Researcher: The target is the nucleoid-associated protein C8P65_10292 from Capnocytophaga, or possibly one domain of it: MFGNMMDMMGKLQEIKQKTDEAKEQLSNVLLEESTADGSVKVTITANREIKSISISDTLLEDKEALEDFLILTLNKAIAKATEKNEATLAAVAKQGLPFNF

The starting binder is a nanobody: EVQLVESGGGLVQPGGSLRLSCAASGFTFKEYYMSWVRQAPGKGLEWIGRIGLSGSTKYNPSLKSLVTISRDNSKNTLYLQMNSLRAEDTATYYCARHKFYYSPNPYSPGAYDYWGQGTTVTVSS

The predicted pose of the binder on its target:
Amino acid sequence: MFGNMMDMMGKLQEIKQKTDEAKEQLSNVLLEESTADGSVKVTITANREIKSISISDTLLEDKEALEDFLILTLNKAIAKATEKNEATLAAVAKQGLPFNF
Amino acid sequence: EVQLVESGGGLVQPGGSLRLSCAASGFTFKEYYMSWVRQAPGKGLEWIGRIGLSGSTKYNPSLKSLVTISRDNSKNTLYLQMNSLRAEDTATYYCARHKFYYSPNPYSPGAYDYWGQGTTVTVSS
Repeated sequence: MFGNMMDMMGKLQEIKQKTDEAKEQLSNVLLEESTADGSVKVTITANREIKSISISDTLLEDKEALEDFLILTLNKAIAKATEKNEATLAAVAKQGLPFNF
Repeated sequence: EVQLVESGGGLVQPGGSLRLSCAASGFTFKEYYMSWVRQAPGKGLEWIGRIGLSGSTKYNPSLKSLVTISRDNSKNTLYLQMNSLRAEDTATYYCARHKFYYSPNPYSPGAYDYWGQGTTVTVSS
């Protein structure tokens, strides 16, 4: 009983360590989103840090379109990063679940 | 698949009003700029106006006083209200989806990737 409890606690701590390591490494995972014509391009990390935004000169001439499609592209990039982040962390946690001894 | 279906056309007397509808399906309607375009018999395409994501509009200056474009994103529907109609407003009216997330030249045929089949408006006494 005591030995099984200590083994389980050891595995939970290993899962936490691997989760923390994966979270740190997610900052190195780059994801891209853009409008279909490439007029707005966003690079974001899987930890939701925006690294770059590229905007075409043509779009700069239409402030409303710029704002609309910047918001649209940023929100899609954030969603993509969130999906990658959550999938990666869930996979790490699943690998260390007690049922997978 | 993307579908755009116009309705509300018909015969109207000069000075009359008409409201056209465009039912959209097969795409996330609220994320696209939309335009109305018309073609009078034997003539080229004439851009009427466009509507942005938040409902702001821009119009062909020659038509600005006669038309109002609106959208209802909850119904995936684009509208064209036309007032004080004249014989020269006789045309087939099309709704069109902007090809890119922006449209710097609404008069270019390449600005649009999907068109409806059109609805015909005849203004005649």

What does the site look like?

Modeller: All the structures and binding outcomes here are computed rather than measured. Numbering is sequential along each chain, with no antibody scheme. The site is mostly helical, with the target's acidic Glu64, Glu67 and Asp68 near its nonpolar Ala65, Phe69, Ile71 and Leu72. Its loops add Asp37 and Asp62.

In the starting binder's CDR1, Glu31 forms a salt bridge with target Lys76, and Tyr33 hydrogen-bonds to target Asp68. In CDR2, Arg50 and Lys58 pair with target Glu64 and Asp62 respectively, while Leu53 rests against target Asp68. CDR3 lays Phe100, Tyr101 and Tyr102 across the region around target Asp37 and Phe69.

Researcher: Does p.Tyr33Trp/p.Ser56Arg in the binder improve recognition of the target?

Modeller: Yes, predicted recognition improves, and this mutant becomes the incumbent, the design that further changes build on. Trp33 keeps tyrosine's contacts with target Ala65, Asp68 and Phe69 and adds Glu64. Ser56 only hydrogen-bonds to target Glu64, whereas Arg56 forms salt bridges with Glu64, Glu67 and Asp68. A long cation plausibly suits that acidic patch, but the pose also shifts, and neither change can be credited alone.

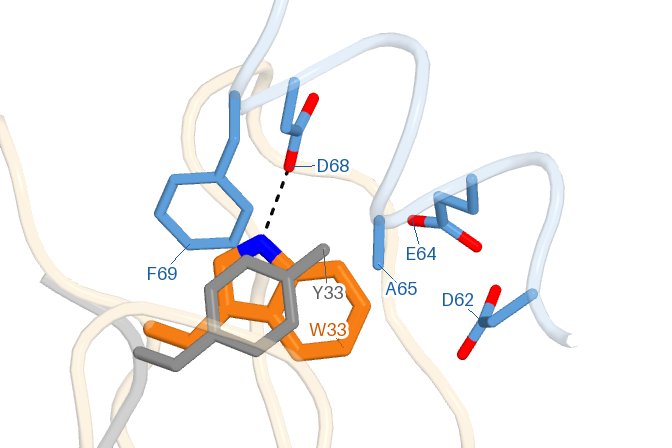
The p.Tyr33Trp change, old side chain gray and new orange, with target Asp62, Glu64, Ala65, Asp68 and Phe69 in blue. Throughout, dashed lines are the polar contacts of just the one model drawn; the description keeps to bonds found in a majority of the models.

Researcher: How does p.Leu53Val affect the thermodynamic favourability of binding?

Modeller: It is predicted to fall sharply. In the incumbent, Leu53 nestles against target Asp68, Phe69 and Leu72, and its backbone hydrogen-bonds to Asp68. The mutant cannot be placed reliably on the target. Valine is also hydrophobic, so its shorter reach or different branching may be the problem.

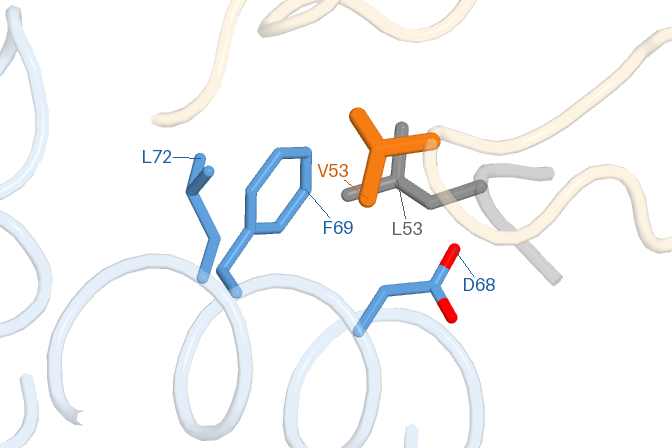
The p.Leu53Val change beside target Asp68, Phe69 and Leu72.

Researcher: Is p.Ser54Tyr/p.Tyr101Pro deleterious to binding?

Modeller: No, it is predicted to be advantageous, and both changes carry forward. In CDR2, Ser54 only grazes target Asp68, while Tyr54 lies against Asp68 and Ile71 and hydrogen-bonds to the backbone of Leu72. Pro101 gives up most of tyrosine's contact with target Asp37. The added packing suggests that position 54 drives the gain, though this pair does not isolate it.

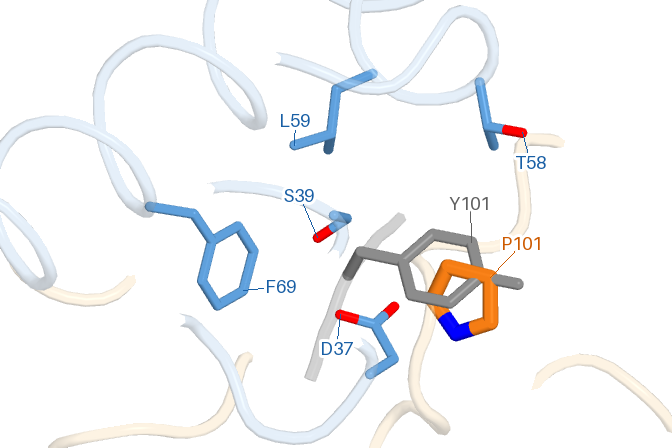
The p.Tyr101Pro change with target Asp37, Ser39, Thr58, Leu59 and Phe69.

Researcher: Does p.Glu31Ile/p.Tyr54Leu tend to improve or spoil binding?

Modeller: It spoils predicted binding badly, leaving no dependable pose. Ile31 cannot form the salt bridge to target Lys76, and Leu54 has no hydroxyl to offer the backbone of target Leu72. Either loss, or both, could be responsible.

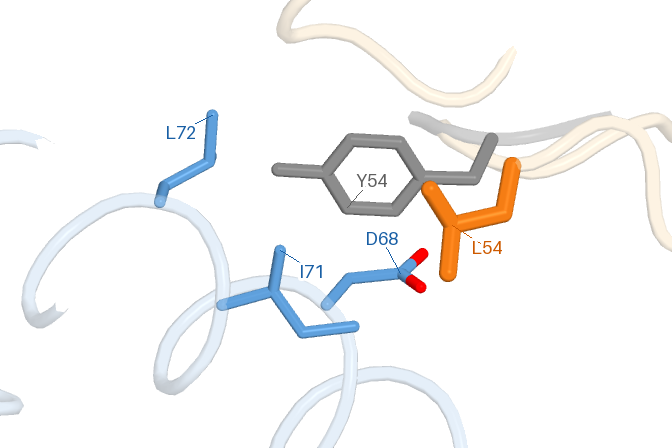
The p.Tyr54Leu change beside target Asp68, Ile71 and Leu72.

Researcher: Does p.Glu31Ser/p.Leu53Asp bring stronger binding than the incumbent's?

Modeller: No, modelled binding is far weaker, and the binder's placement becomes uncertain. Ser31 removes the charge facing target Lys76, while Asp53 would put a carboxylate next to target Asp68 and the nonpolar Phe69 and Leu72. Repulsion and lost packing are plausible causes, but the changes cannot be separated.

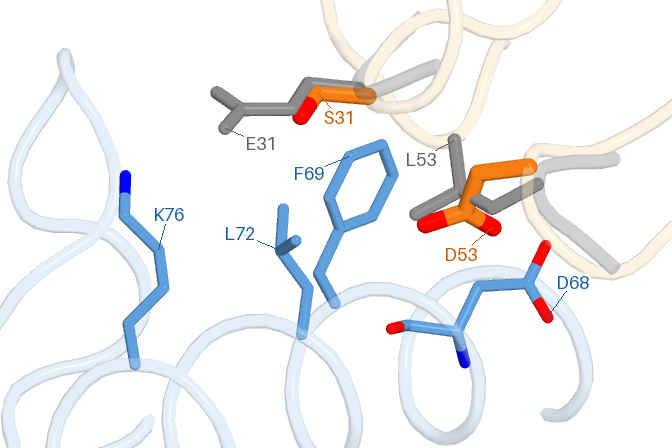
The p.Glu31Ser/p.Leu53Asp mutant laid onto the earlier design's pose, with target Asp68, Phe69, Leu72 and Lys76.

Researcher: Does p.Leu53Lys confer improved recognition?

Modeller: No, predicted recognition is much worse, with no trustworthy arrangement of the complex. A positive charge might seem to suit target Asp68, but the binder's Leu53 also covers target Phe69 and Leu72, where burying a charge is probably costly.

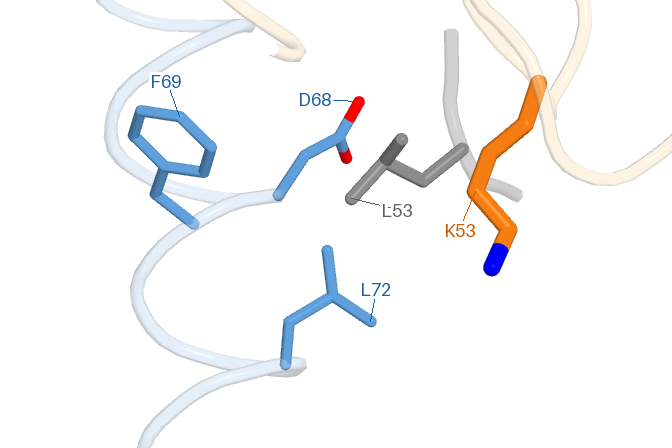
The p.Leu53Lys change beside target Asp68, Phe69 and Leu72.

Researcher: How is the favourability of binding affected by p.Tyr54Phe/p.Phe100Met?

Modeller: It is essentially unaffected in the predictions, so the incumbent stays. Phe54 still lies against target Asp68 and Ile71 but loses the hydrogen bond to Leu72. Met100 keeps contact with target Phe69 and lets go of Asp37. Unless the changes offset each other, the ring at 54 seems to matter more than its hydroxyl.

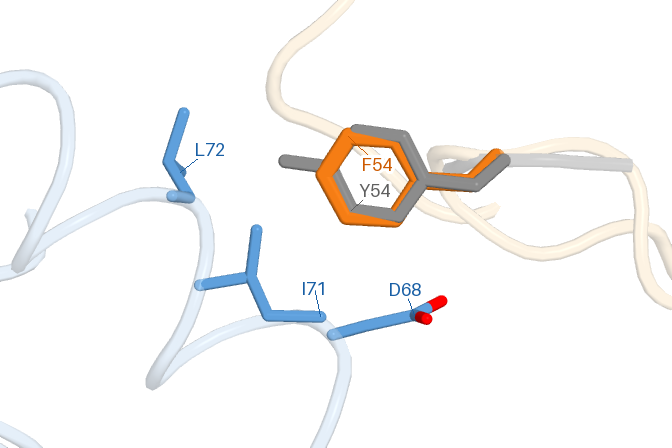
The p.Tyr54Phe change beside target Asp68, Ile71 and Leu72.

Researcher: Is p.Phe100Thr deleterious?

Modeller: No, it is predicted to be neutral, and it is not carried forward. The binder's Phe100 leans on target Asp37 and Phe69, whereas Thr100 merely brushes Asp37. That packing apparently contributes little, so a visible contact need not be an important one.

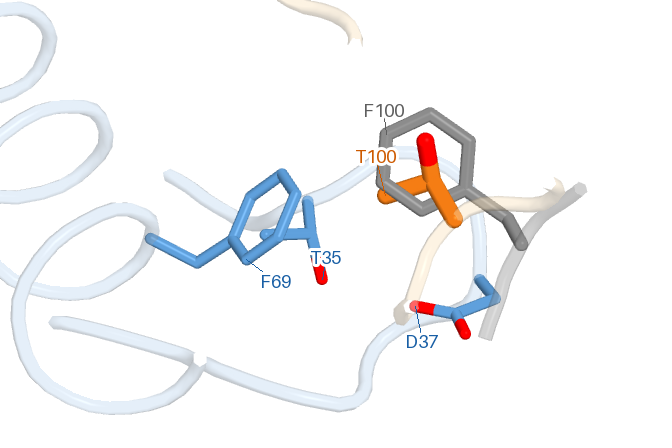
The p.Phe100Thr change with target Thr35, Asp37 and Phe69.

Researcher: Tell me whether p.Tyr102His tends to improve or spoil binding.

Modeller: It improves predicted binding, and this mutant is the new incumbent. By this stage the binder's Tyr102 sits against target Asp62 and Ala65. His102 keeps those contacts, adds target Leu59 and hydrogen-bonds to Asp62. The smaller ring may fit better while placing a donor near the carboxylate.

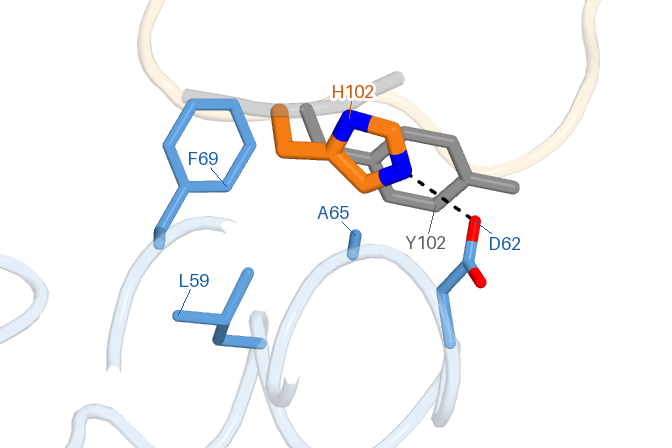
The p.Tyr102His change with target Leu59, Asp62, Ala65 and Phe69.

Researcher: Does p.Glu31Leu/p.His102Asn give stronger binding than the incumbent's?

Modeller: No, computed binding weakens greatly, and no reliable pose emerges. Leu31 cannot pair with target Lys76. Asn102 could still donate a hydrogen bond, but lacks the ring that meets target Leu59, Asp62 and Ala65. Each change's share of the loss is unknown.

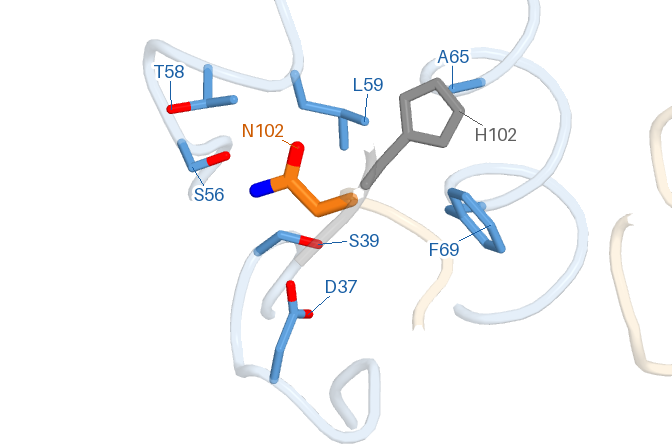
The p.His102Asn change with target residues including Asp37, Leu59, Ala65 and Phe69.

Researcher: Does p.Phe100Met alone improve recognition?

Modeller: No, predicted recognition is about the same, and the incumbent keeps Phe100. Met100 holds the contacts with target Asp37 and Phe69 and adds Thr35, while the binder's Pro101 settles against target Asp37. These additions bring no evident benefit, consistent with a tolerant position.

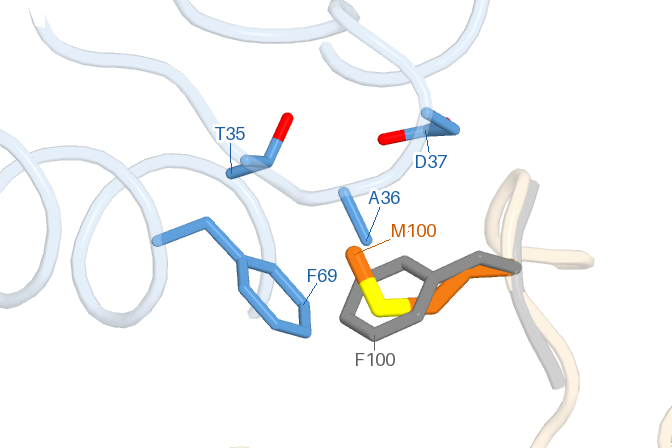
The p.Phe100Met change with target Thr35, Ala36, Asp37 and Phe69.

Researcher: What does p.Tyr54Thr do to the favourability of binding?

Modeller: It goes down in the predictions. Thr54 hardly reaches target Asp68, and both the packing against target Ile71 and the hydrogen bond to the Leu72 backbone disappear. Since phenylalanine appears tolerated here, the missing ring is the likelier cause.

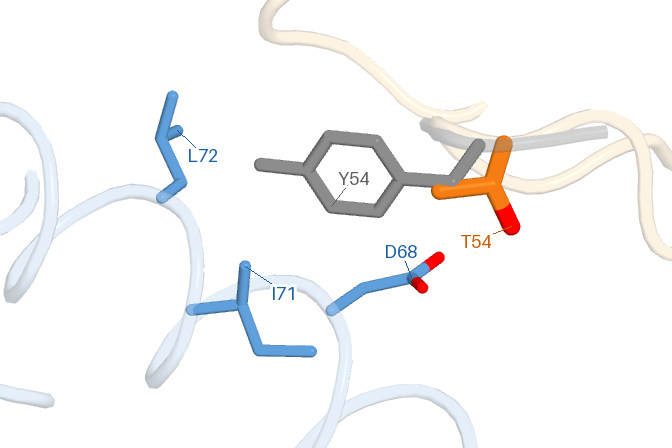
The p.Tyr54Thr change beside target Asp68, Ile71 and Leu72.

Researcher: Is p.Leu53Arg/p.Pro101Asn deleterious to binding?

Modeller: Yes, it is predicted to be severely deleterious, and the pose is too uncertain to read contacts from. The binder's Pro101 only skims target Asp37, so suspicion falls on a bulky cation replacing leucine against target Phe69 and Leu72. Losing proline could also loosen CDR3, however.

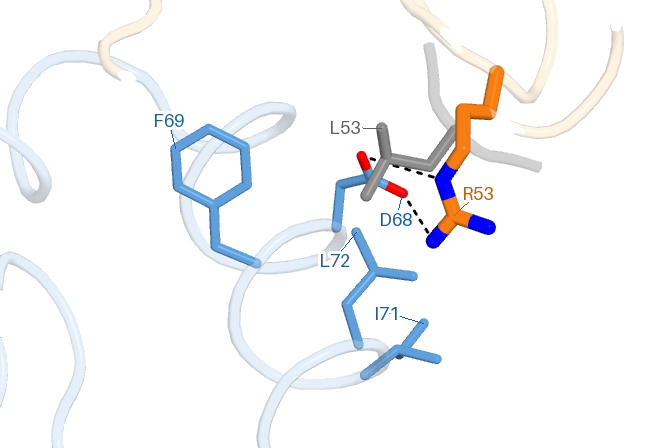
The p.Leu53Arg change with target Asp68, Phe69, Ile71 and Leu72.

Researcher: Would p.Trp33Glu/p.Pro104Ala tend to improve binding or spoil it?

Modeller: It is expected to spoil it. Glu33 retains contact with target Phe69 but loses tryptophan's packing on Glu64, Ala65 and Asp68, along with the hydrogen bond. It also brings a negative charge near target Asp62, although the binder's Arg50 gains a salt bridge to that residue. In CDR3, position 104 scarcely meets target Glu61 and Asp62 as either proline or alanine, so position 33 probably explains the decline.

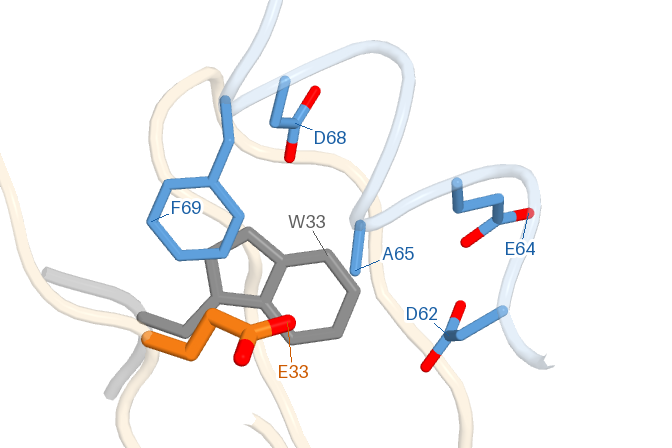
The p.Trp33Glu change with target Asp62, Glu64, Ala65, Asp68 and Phe69.

Researcher: Does p.Leu53Phe bring about stronger binding than the incumbent's?

Modeller: No, predicted binding is far weaker. Phe53 keeps leucine's contacts with target Asp68, Phe69 and Leu72, so those do not explain it. Nearby, though, the binder's Tyr54 loses its packing on target Asp68 and its hydrogen bond to Leu72, and the binder's Arg56 loses a hydrogen bond to the backbone of target Glu64. The larger ring may push its neighbours out of place.

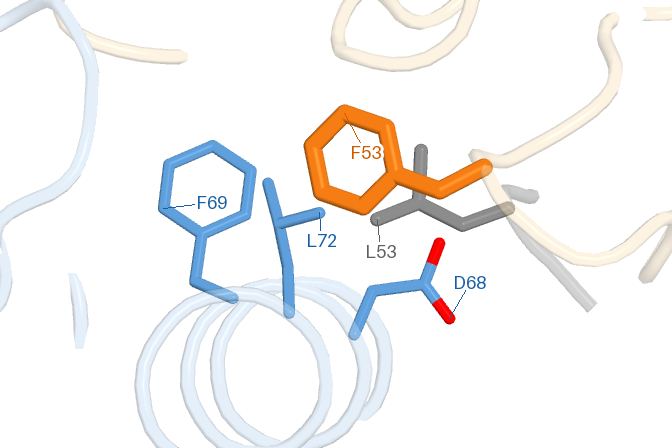
The p.Leu53Phe change beside target Asp68, Phe69 and Leu72.

Researcher: With His102 now in the binder, does p.Leu53Lys improve recognition?

Modeller: No, modelled recognition again worsens greatly, without a credible pose. The gain in CDR3 apparently cannot make up for trading leucine for a charged side chain against target Phe69 and Leu72.

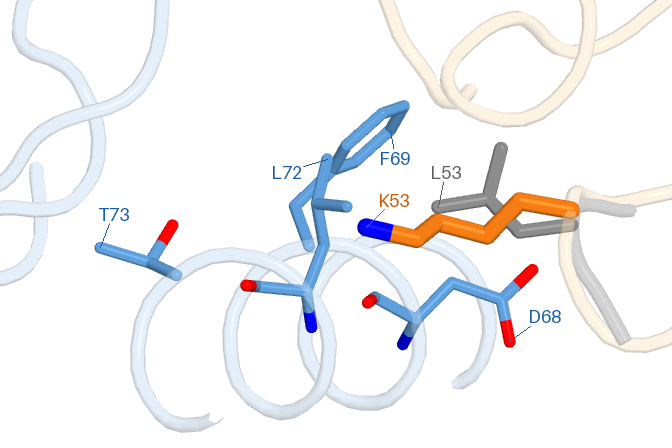
The p.Leu53Lys mutant laid onto the earlier design's pose, with target Asp68, Phe69, Leu72 and Thr73.

Researcher: How does p.Leu53His/p.Phe100Leu affect the favourability of binding?

Modeller: It is predicted to go down, so the incumbent stands. His53 keeps leucine's contacts and adds a hydrogen bond to target Asp68, while Leu100 still meets target Asp37 and Phe69. The binder's Tyr54 gains packing on target Leu72 and a hydrogen bond to Asn75, and its His102 reaches target Phe69. Yet its Tyr54 and Arg56 lose the same contacts as with Phe53. A ring at 53 may again disturb CDR2, with the new contacts perhaps softening the cost.

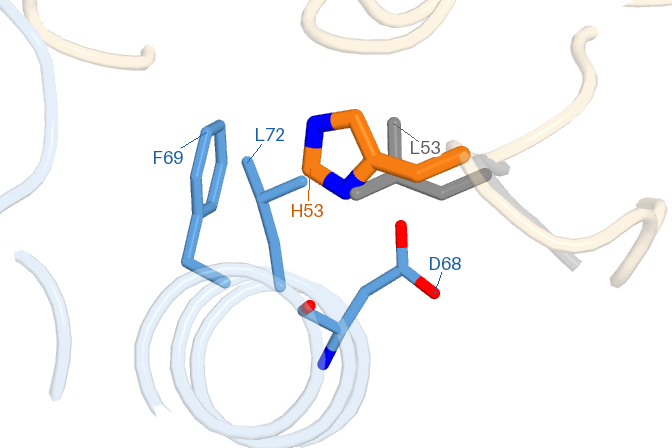
The p.Leu53His change beside target Asp68, Phe69 and Leu72.

Researcher: Which design is best overall?

Modeller: The one carrying p.Tyr33Trp/p.Ser54Tyr/p.Ser56Arg/p.Tyr101Pro/p.Tyr102His. Its predicted binding is far better than the starting design's, and its interface is modelled with confidence.

Its sequence is: EVQLVESGGGLVQPGGSLRLSCAASGFTFKEYWMSWVRQAPGKGLEWIGRIGLYGRTKYNPSLKSLVTISRDNSKNTLYLQMNSLRAEDTATYYCARHKFPHSPNPYSPGAYDYWGQGTTVTVSS

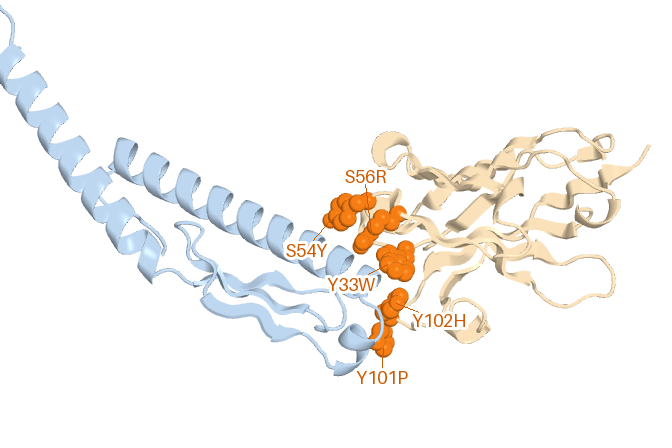
The whole final complex, target pale blue and binder pale orange, with side chains that differ from the start as orange spheres.

Researcher: What does this target want from a binder?

Modeller: The predictions favour close packing around target Asp68, Phe69 and Leu72, with cations and hydrogen-bond donors facing the surrounding acids. On the binder, the clearest preference is leucine at 53. The favoured company is an aromatic ring at 54, histidine at 102, and tryptophan at 33 together with arginine at 56, while Arg50 pairs with target Glu64. The binder's Glu31 seems worth keeping opposite target Lys76, although every mutant that replaces it also carries another change.

Binder position 100 tolerates methionine or threonine, and 101 makes little contact. The predictions argue against a small side chain at 54, an acid at 33, and a shorter, charged or aromatic replacement for leucine at 53.